The binder covered a surface of Syd, a SecY-interacting protein from Clostridia, that combined a helix, several strands and the loops around them. Nonpolar side chains lay there among polar ones and charges of both signs.

The target sequence was: MDKNGDKTMSVKNELDNFFEKFLAAYQKTEDGLPKRPRRKDVDQAVYVGEADNAGWCKWRPLAYGKEETFIKLLETYGIESNRDIIEYFSTYHFLGFNINYKKSRIAISGVDPRDGYRSLKQIMEAYTDLNGKVTHFVIGVESKVNYSVVVEIKTGIVKFVDDEKGKMRKIAPSLEEFIKGWEPWV

The starting design, a 63-residue minibinder, was: MHKVKIYAFKIDPKRYKVNVFIDGILFIRVVHLDDKGDATLEDPNFTVTRRDGKFRVEVDDDN

The two are predicted to dock like this:
């Protein structure tokens, strides 16, 4: 249990650790890897093998590690963000998957640095301040009650959002701590 | 033959956040209403429409 003091790599390390557990958990299933419908608008390198007769294809997370595209996106939208968020959106290309986090099941949104973060851009305006500046990035949905899972840009705090009532509740003090609590759901 | 669920949450009078599940895969989008309260959002793999206050999803099987 070696805790390094390098905060600039802490989210990357937690993603590495999680995806190792993730792949090990799927290795125990009949398919051996997670499956999703194959989509032509996704960089095909994330898929493994061919789609089955129903159009589902195995996939695995791909290391990425280039931050320039995400930093340019932040600059384009006038967003100042913290280190953890840059790491979260830059470290891997992955499709959506389910986790357990404490007593909650969460559908984690995929991250696609290879298509310019198209899906993220399509939701960024959902949480803005009075000046129209984006305040939170959506990273998933809690599956039972459909609370959004967001990270606050200024602080890195992870929250549930009751979108019906517009109320937020902190669930982790950082992305690092949030990811540390992820357990694969297979 | 897709299993589709959609949940819509009003952000303001002209915008909704929609959570679309297609075969267990989550897509989250902001939908913008026109002056009639109608909307169409085209994604490469599905279309969300709003008519008469109701949201519907049609999956594009051309993938």
């Amino acid at each position: 249990m070696d805790k390094n003091g390098d905060k600039t790599m802490s989210v990357k390390n937690e993603l590495d650790n999680f995806f190792e557990k993730f792949l090990a958990a799927y290795q125990k299933t009949e398919d051996g890897l997670p499956k999703r419908p194959r989509r032509k608008d996704v960089d095909q390198a994330v898929y493994v093998g061919e789609a089955d007769n129903a159009g589902w294809c195995k996939w695995r997370p791909l290391a990425y590690g280039k931050e320039e595209t995400f930093i340019k996106l932040l600059e384009t939208y006038g967003i100042e963000s913290n280190r953890d968020i840059i790491e979260y959106f830059s470290t891997y290309h992955f499709l959506g998957f389910n986790i357990n986090y404490k007593k909650s099941r969460i559908a984690i949104s995929g991250v696609d640095p290879r298509d310019g973060y198209r899906s993220l851009k399509q939701i960024m305006e959902a949480y803005t301040d009075l000046n129209g500046k984006v305040t939170h990035f959506v990273i998933g949905v809690e599956s039972k009650v459909n609370y959004s899972v967001v990270v606050e840009i200024k602080t890195g705090i992870v929250k549930f959002v009751d979108d019906e009532k517009g109320k937020m509740r902190k669930i982790a003090p950082s992305l690092e701590e949030f990811i540390k609590g992820w357990e694969p759901w297979v | 033959m897709h299993k589709v669920k959609i949940y819509a949450f009003k952000i303001d009078p002209k915008r909704y956040k929609v959570n679309v599940f297609i075969d267990g895969i989550l897509f989250i989008r902001v939908v913008h209403l026109d002056d009639k309260g109608d909307a169409t959002l085209e994604d490469p793999n599905f279309t969300v429409t709003r008519r008469d206050g109701k949201f519907r999803v049609e999956v594009d099987d051309d993938n």

The binder's second and third strands lay against I123 in the target helix, with L26 and I28 of the third strand also reaching the target's V141. Its first strand met the target's N146, D163 and E164, while its fourth strand and the following loop approached the target's R39, D41 and R118. Binding was never measured, and every structure and outcome described here came from computational prediction. Each candidate was made from, and compared with, the current lead, which at first was the starting design.

The first candidate carried D43E, lengthening a fourth-strand aspartate that formed a salt bridge with the target's R39. The edit was predicted to leave binding about the same and was not kept. The glutamate paired with the target's R118 instead and hydrogen-bonded to Q122, so one charge pairing may simply have replaced another of similar value.

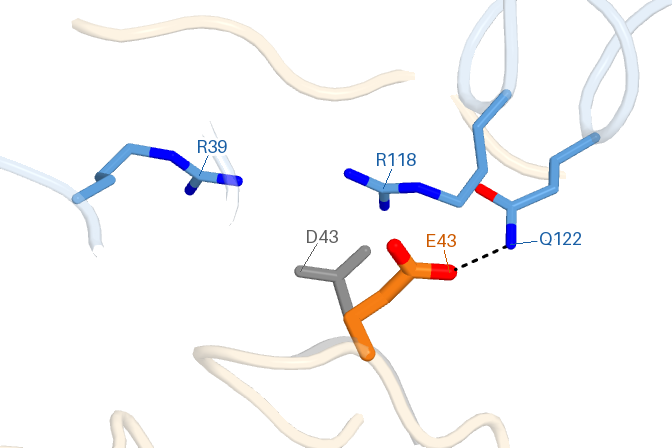
The D43E edit near the target's R39, R118 and Q122, with the old side chain in gray, the new one in orange and target residues in blue. Dashes in these pictures mark polar contacts in a single prediction; some don't hold up in repeat predictions, and the text doesn't count them.

I28L altered a third-strand residue that rested against the target's I123 and V141. This candidate was predicted to bind far better and became the current lead. Leucine retained those partners and also reached the target's V138. It has the same size as isoleucine but branches farther from the backbone, a shape that probably fitted this nonpolar patch more closely.

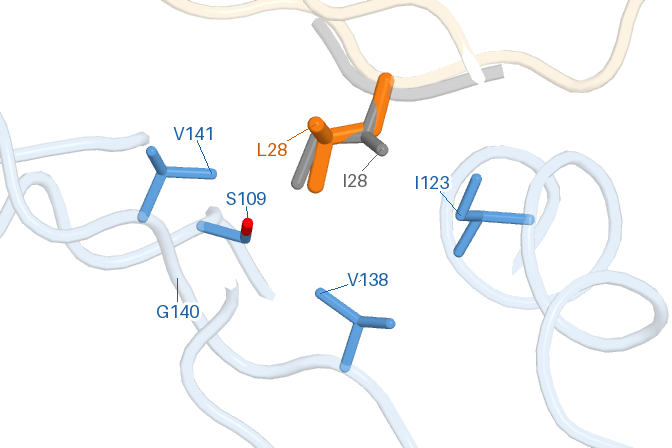
The I28L edit among the target's S109, I123, V138, G140 and V141.

K17R/N19H changed neighbouring side chains on the second strand. K17 lay along the target's I123 and Y127, hydrogen-bonded to S148 and formed a salt bridge with D163, while N19 hydrogen-bonded to the target's N146. The pair was predicted to diminish binding sharply and was discarded. Arginine kept the salt bridge but bonded to the target's Y127 in place of S148, and histidine touched V141 and bonded to both N146 and S148. Elsewhere, the binder's F27 and V30 lost contact with the target's R39 and E125, respectively. The bulkier pair may have shifted the binder, though neither edit could be blamed individually.

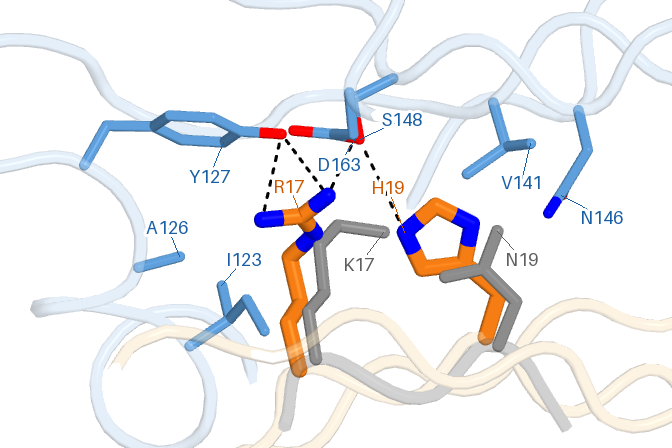
The K17R/N19H edits with the target's I123, A126, Y127, V141, N146, S148 and D163.

D23M replaced a loop aspartate lying against the target's W56. Predicted binding hardly moved, and the current lead stood. Methionine also rested on the tryptophan, while the binder's N19 lost its hydrogen bond to the target's N146. A more hydrophobic side chain appeared to offer no net advantage here.

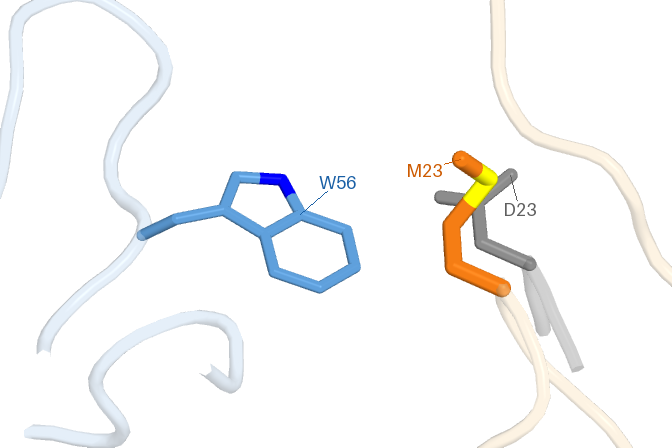
The D23M edit beside the target's W56.

In P13D/R15K, the loop proline had no steady target contact, whereas the second-strand arginine formed a salt bridge with the target's E125 and hydrogen-bonded to its backbone. Together the edits were expected to help, and both were carried forward. D13 likewise had no lasting partner and K15 only grazed E125. The binder's D23 and L28 also lost contact with the target's W56 and V138, respectively. These losses did not explain the gain, although the binder's R29 no longer sat near the like charge of the target's R118, which may have contributed.

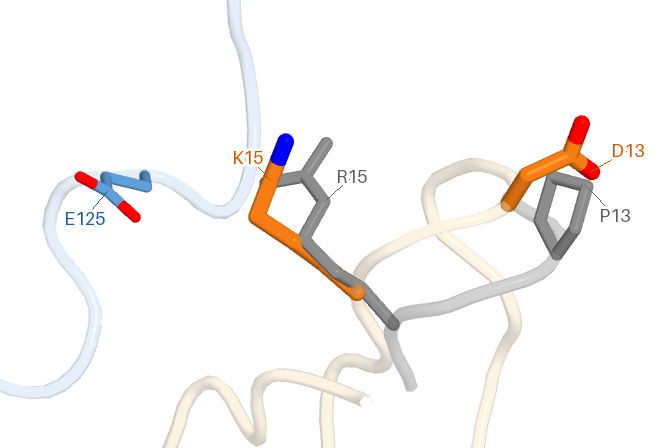
The P13D/R15K edits, shown with the target's E125.

I25A/R29K fell on the third strand. I25 touched the target's R36, P37 and W56, and R29 lay against and hydrogen-bonded to the target's Q122, close to the positive R39. The candidate was predicted to bind worse and was set aside. Alanine reached only the target's R36, while lysine preserved the interactions with Q122 and was no longer close to R39. Shrinking residue 25 without supplying a new interaction was a plausible cost, but that edit was not tested alone.

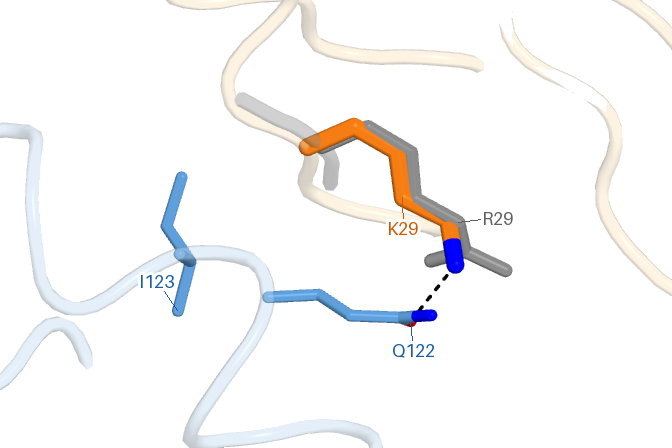
The R29K edit near the target's Q122 and I123.

I11Y/V30W introduced large aromatic rings. I11, on the first strand, touched the target's A126. V30, on the third, made a backbone-to-backbone hydrogen bond with the target's Q122 and nestled against I123, E125 and A126. The combination was expected to hurt considerably and was not adopted. Tyrosine still touched the target's A126, and tryptophan bonded to the Q122 backbone but lost E125 and A126. Contacts changed well beyond the edits, with the binder's K17, I25 and L28 losing the target's Y127, P37 and V141, respectively. This suggested that the added bulk had reseated the binder against the helix.

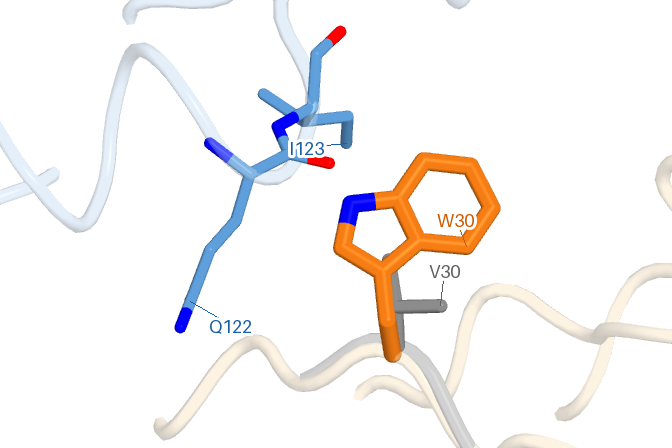
The V30W edit beside the target's Q122 and I123, with the old binder laid onto the new pose.

The next candidate carried K17R/F27L. K17 engaged the target's A126, Y127, S148 and D163, and F27, on the third strand, leaned on the target's R39. A large drop in binding was predicted, so the current lead was retained. Arginine kept its bonds to the target's S148 and D163 but left A126 and Y127 for I123 and the backbone of N146, to which the binder's N19 no longer bonded. Leucine scarcely reached R39, and lacked the aromatic face that can favour an arginine partner. Both candidates containing K17R had now fared badly, which cast suspicion on that edit without isolating it.

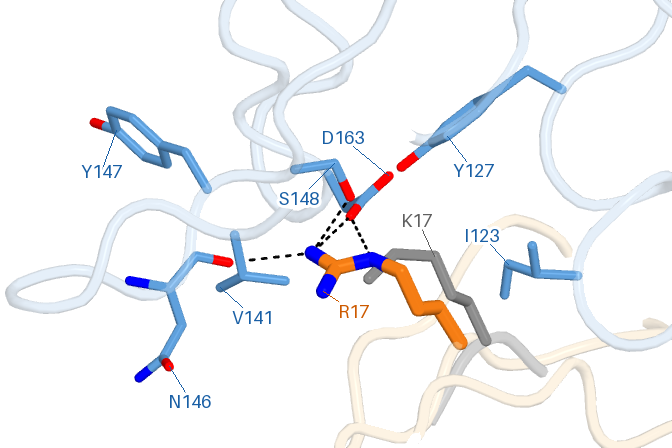
The K17R edit among the target's I123, Y127, V141, N146, Y147, S148 and D163.

K15F/D43N removed opposite charges from the binder. K15 only brushed the target's E125, and D43 at this stage lay near the like-charged D41 of the target. This candidate was predicted to bind much worse and was dropped. Phenylalanine made little contact with the target's E125, and asparagine little with Q122. The contacts gave no clear explanation, though an exposed aromatic ring or the loss of an acid near the target's arginines could have been costly.

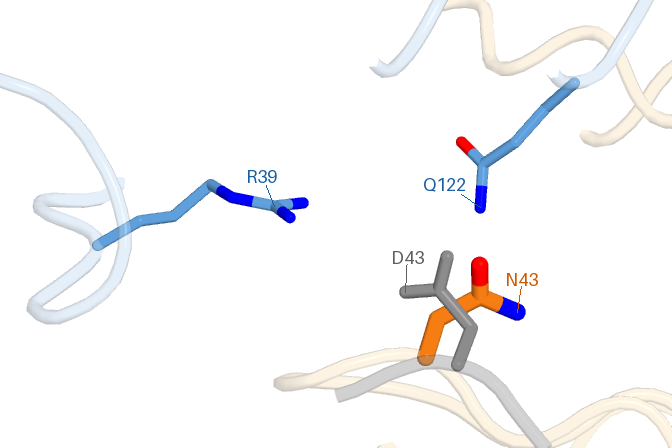
The D43N edit with the target's R39 and Q122.

D62G removed the side chain from a residue in the binder's tail that had only marginal contact with the target's K40. No appreciable effect on binding was predicted, and the edit was not kept. Glycine had no steady partner, consistent with the aspartate contributing little.

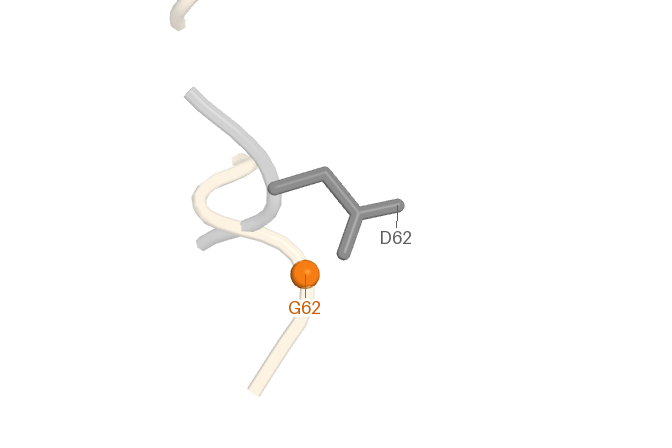
The D62G edit, with no target residue close enough to be drawn.

L28H/D62N combined another tail edit, at the aspartate skimming the target's K40, with replacement of the leucine that sat against the target's I123 and V141. The pair was predicted to diminish binding and was rejected. Asparagine remained just in reach of K40. Histidine hydrogen-bonded to the target's S109 and touched I123 and V138, but lost V141. Since residue 62 had tolerated glycine, the likelier cause was placing a polar ring in a nonpolar patch.

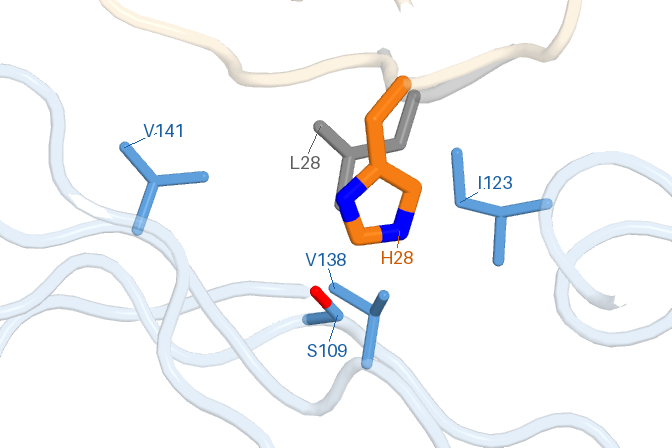
The L28H edit among the target's S109, I123, V138 and V141.

F9R replaced a first-strand phenylalanine that lay over the target's D163 and E164. On its own, this edit was expected to hurt badly, and it went no further. Arginine touched the same residues and added a salt bridge to E164, while the binder's I25 lost the target's W56. A probably exposed salt bridge seemed a poor exchange for the ring, which may also have supported the binder's own fold.

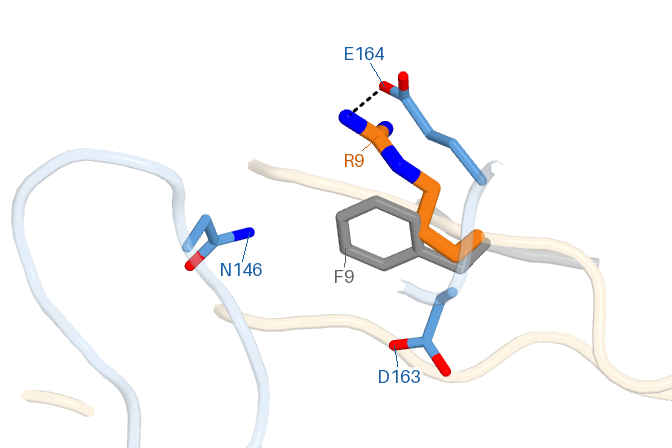
The F9R edit near the target's N146, D163 and E164.

N45I/N63D altered a loop asparagine in light contact with the target's R39 and D41, and the terminal asparagine, in light contact with the target's R38 and K40. Binding was predicted to be worse, leaving the current lead in place. Isoleucine only grazed R39, and the aspartate found no steady partner. A hydrophobic residue may have suited this charged loop poorly, but such faint contacts could not establish the cause.

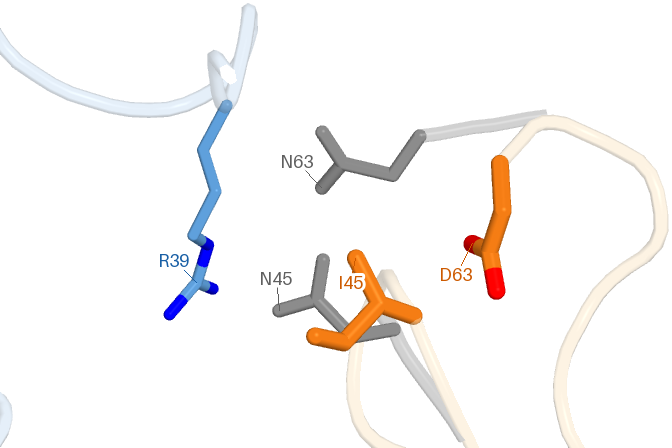
The N45I/N63D edits, shown with the target's R39 and with the old binder laid onto the new pose.

N45D placed an acid at the same loop position, where asparagine lightly touched the target's R39 and D41. The candidate was predicted to bind about as well as the current lead and did not replace it. Aspartate formed a salt bridge with R39, whose benefit may have been offset by solvent exposure or by the target's nearby D41.

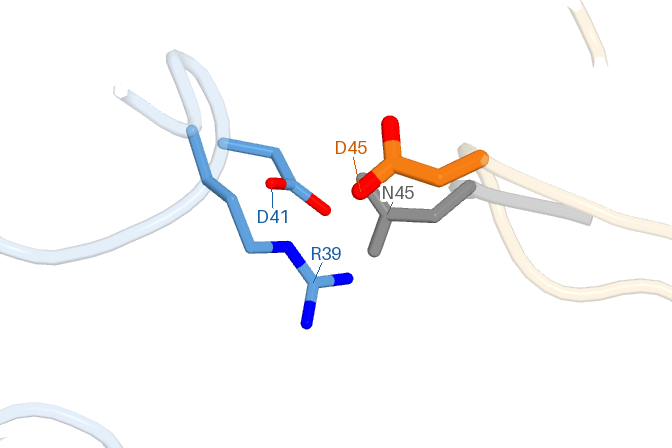
The N45D edit beside the target's R39 and D41.

I25E/R29A returned to the isoleucine against the target's R36, P37 and W56, and the arginine that bonded to the target's Q122 near R39. These edits were predicted to boost binding, and the candidate became the current lead. Glutamate formed a salt bridge with the target's R36 and hydrogen-bonded to the backbone of G96. Alanine still touched Q122, giving up the hydrogen bond but removing a positive charge near R39. The binder's D23 and F21 also gained contacts with the target's R36 and V141, respectively, although L28 lost V141. Better charge matching to this basic region was a reasonable explanation, but the credit could not be divided between the edits.

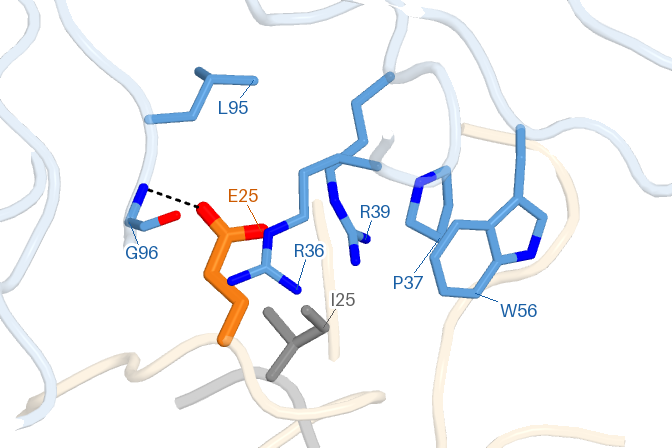
The I25E edit with the target's R36, P37, R39, W56, L95 and G96.

A29L/L41H changed residues on the third and fourth strands that both rested against the target's Q122. The pair was expected to hurt and was not retained. L29 kept that contact, but H41 hardly reached the glutamine. The binder's D43 also lost a hydrogen bond to Q122 and came near the target's negative D41. Disturbed packing around Q122 probably accounted for the decline, whichever edit caused it.

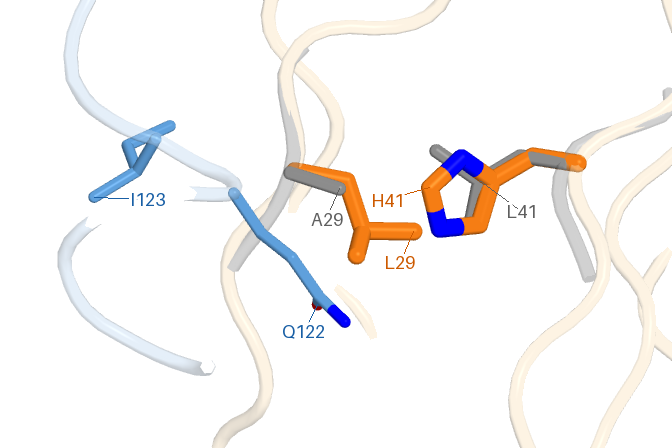
The A29L/L41H edits near the target's Q122 and I123.

K15R/A29G restored arginine where lysine skimmed the target's E125, and removed the methyl group touching the target's Q122. The prediction was for essentially unchanged binding, so the current lead remained. Arginine regained its salt bridge and hydrogen bond with E125. Glycine made only faint contact with the target's Q122 and I123, while the binder's L28 gained a backbone hydrogen bond to Q122. The new bonds may have counted for little, or been offset by glycine's poor fit to a strand.

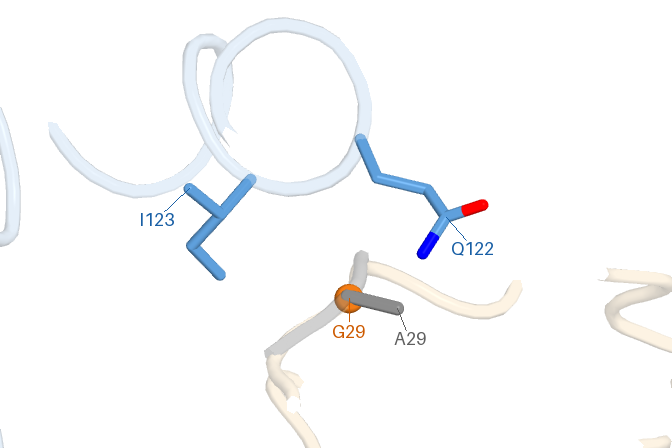
The A29G edit beside the target's Q122 and I123.

The best design overall was therefore the candidate that introduced I25E/R29A. It carried P13D/R15K/I25E/I28L/R29A, had a confidently modelled interface, and was predicted to bind far better than the starting design.

Its sequence was: MHKVKIYAFKIDDKKYKVNVFIDGELFLAVVHLDDKGDATLEDPNFTVTRRDGKFRVEVDDDN

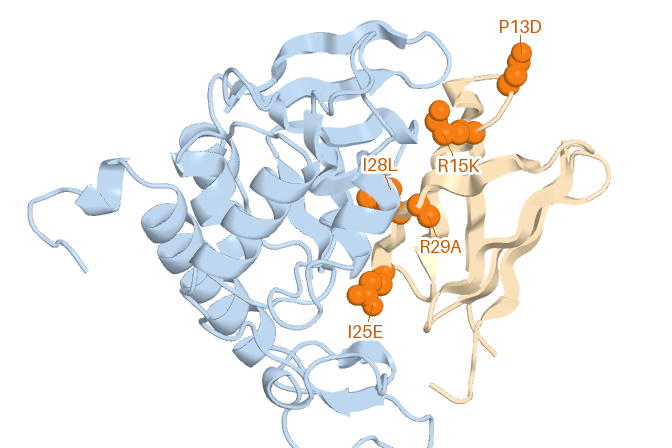
The final complex, with the target in pale blue, the binder in pale orange and the side chains that differ from the start as orange spheres.

Taken together, the predictions favoured a nonpolar centre on the binder's third strand, with L26 against the target's A107, G140 and V141, and a compact V30 against the target helix, backbone-bonded to Q122. Leucine at binder position 28, facing the target's I123 and V138, gave the only gain traceable to a single edit. Around this centre, the predictions favoured keeping phenylalanine at binder position 9, lysine at 17 for the target's S148 and D163, and asparagine at 19 for the target's N146. F27 against the target's R39 and L41 against its Q122 also appeared worth keeping, though these, like K17 and N19, were changed only in pairs. Toward the target's R36 and R39, the preferred combination was an acid at binder position 25 and a small, uncharged residue at 29. Binder position 43 accepted either acid, and positions 23, 45 and 62 each tolerated a substitution.

The predictions disfavoured arginine at binder position 9 and, on the weaker evidence of paired edits, arginine at 17, a polar ring at 28 and large aromatics at 11 and 30. An added salt bridge or hydrogen bond was no assurance of better predicted binding, particularly when it came at the expense of close nonpolar packing.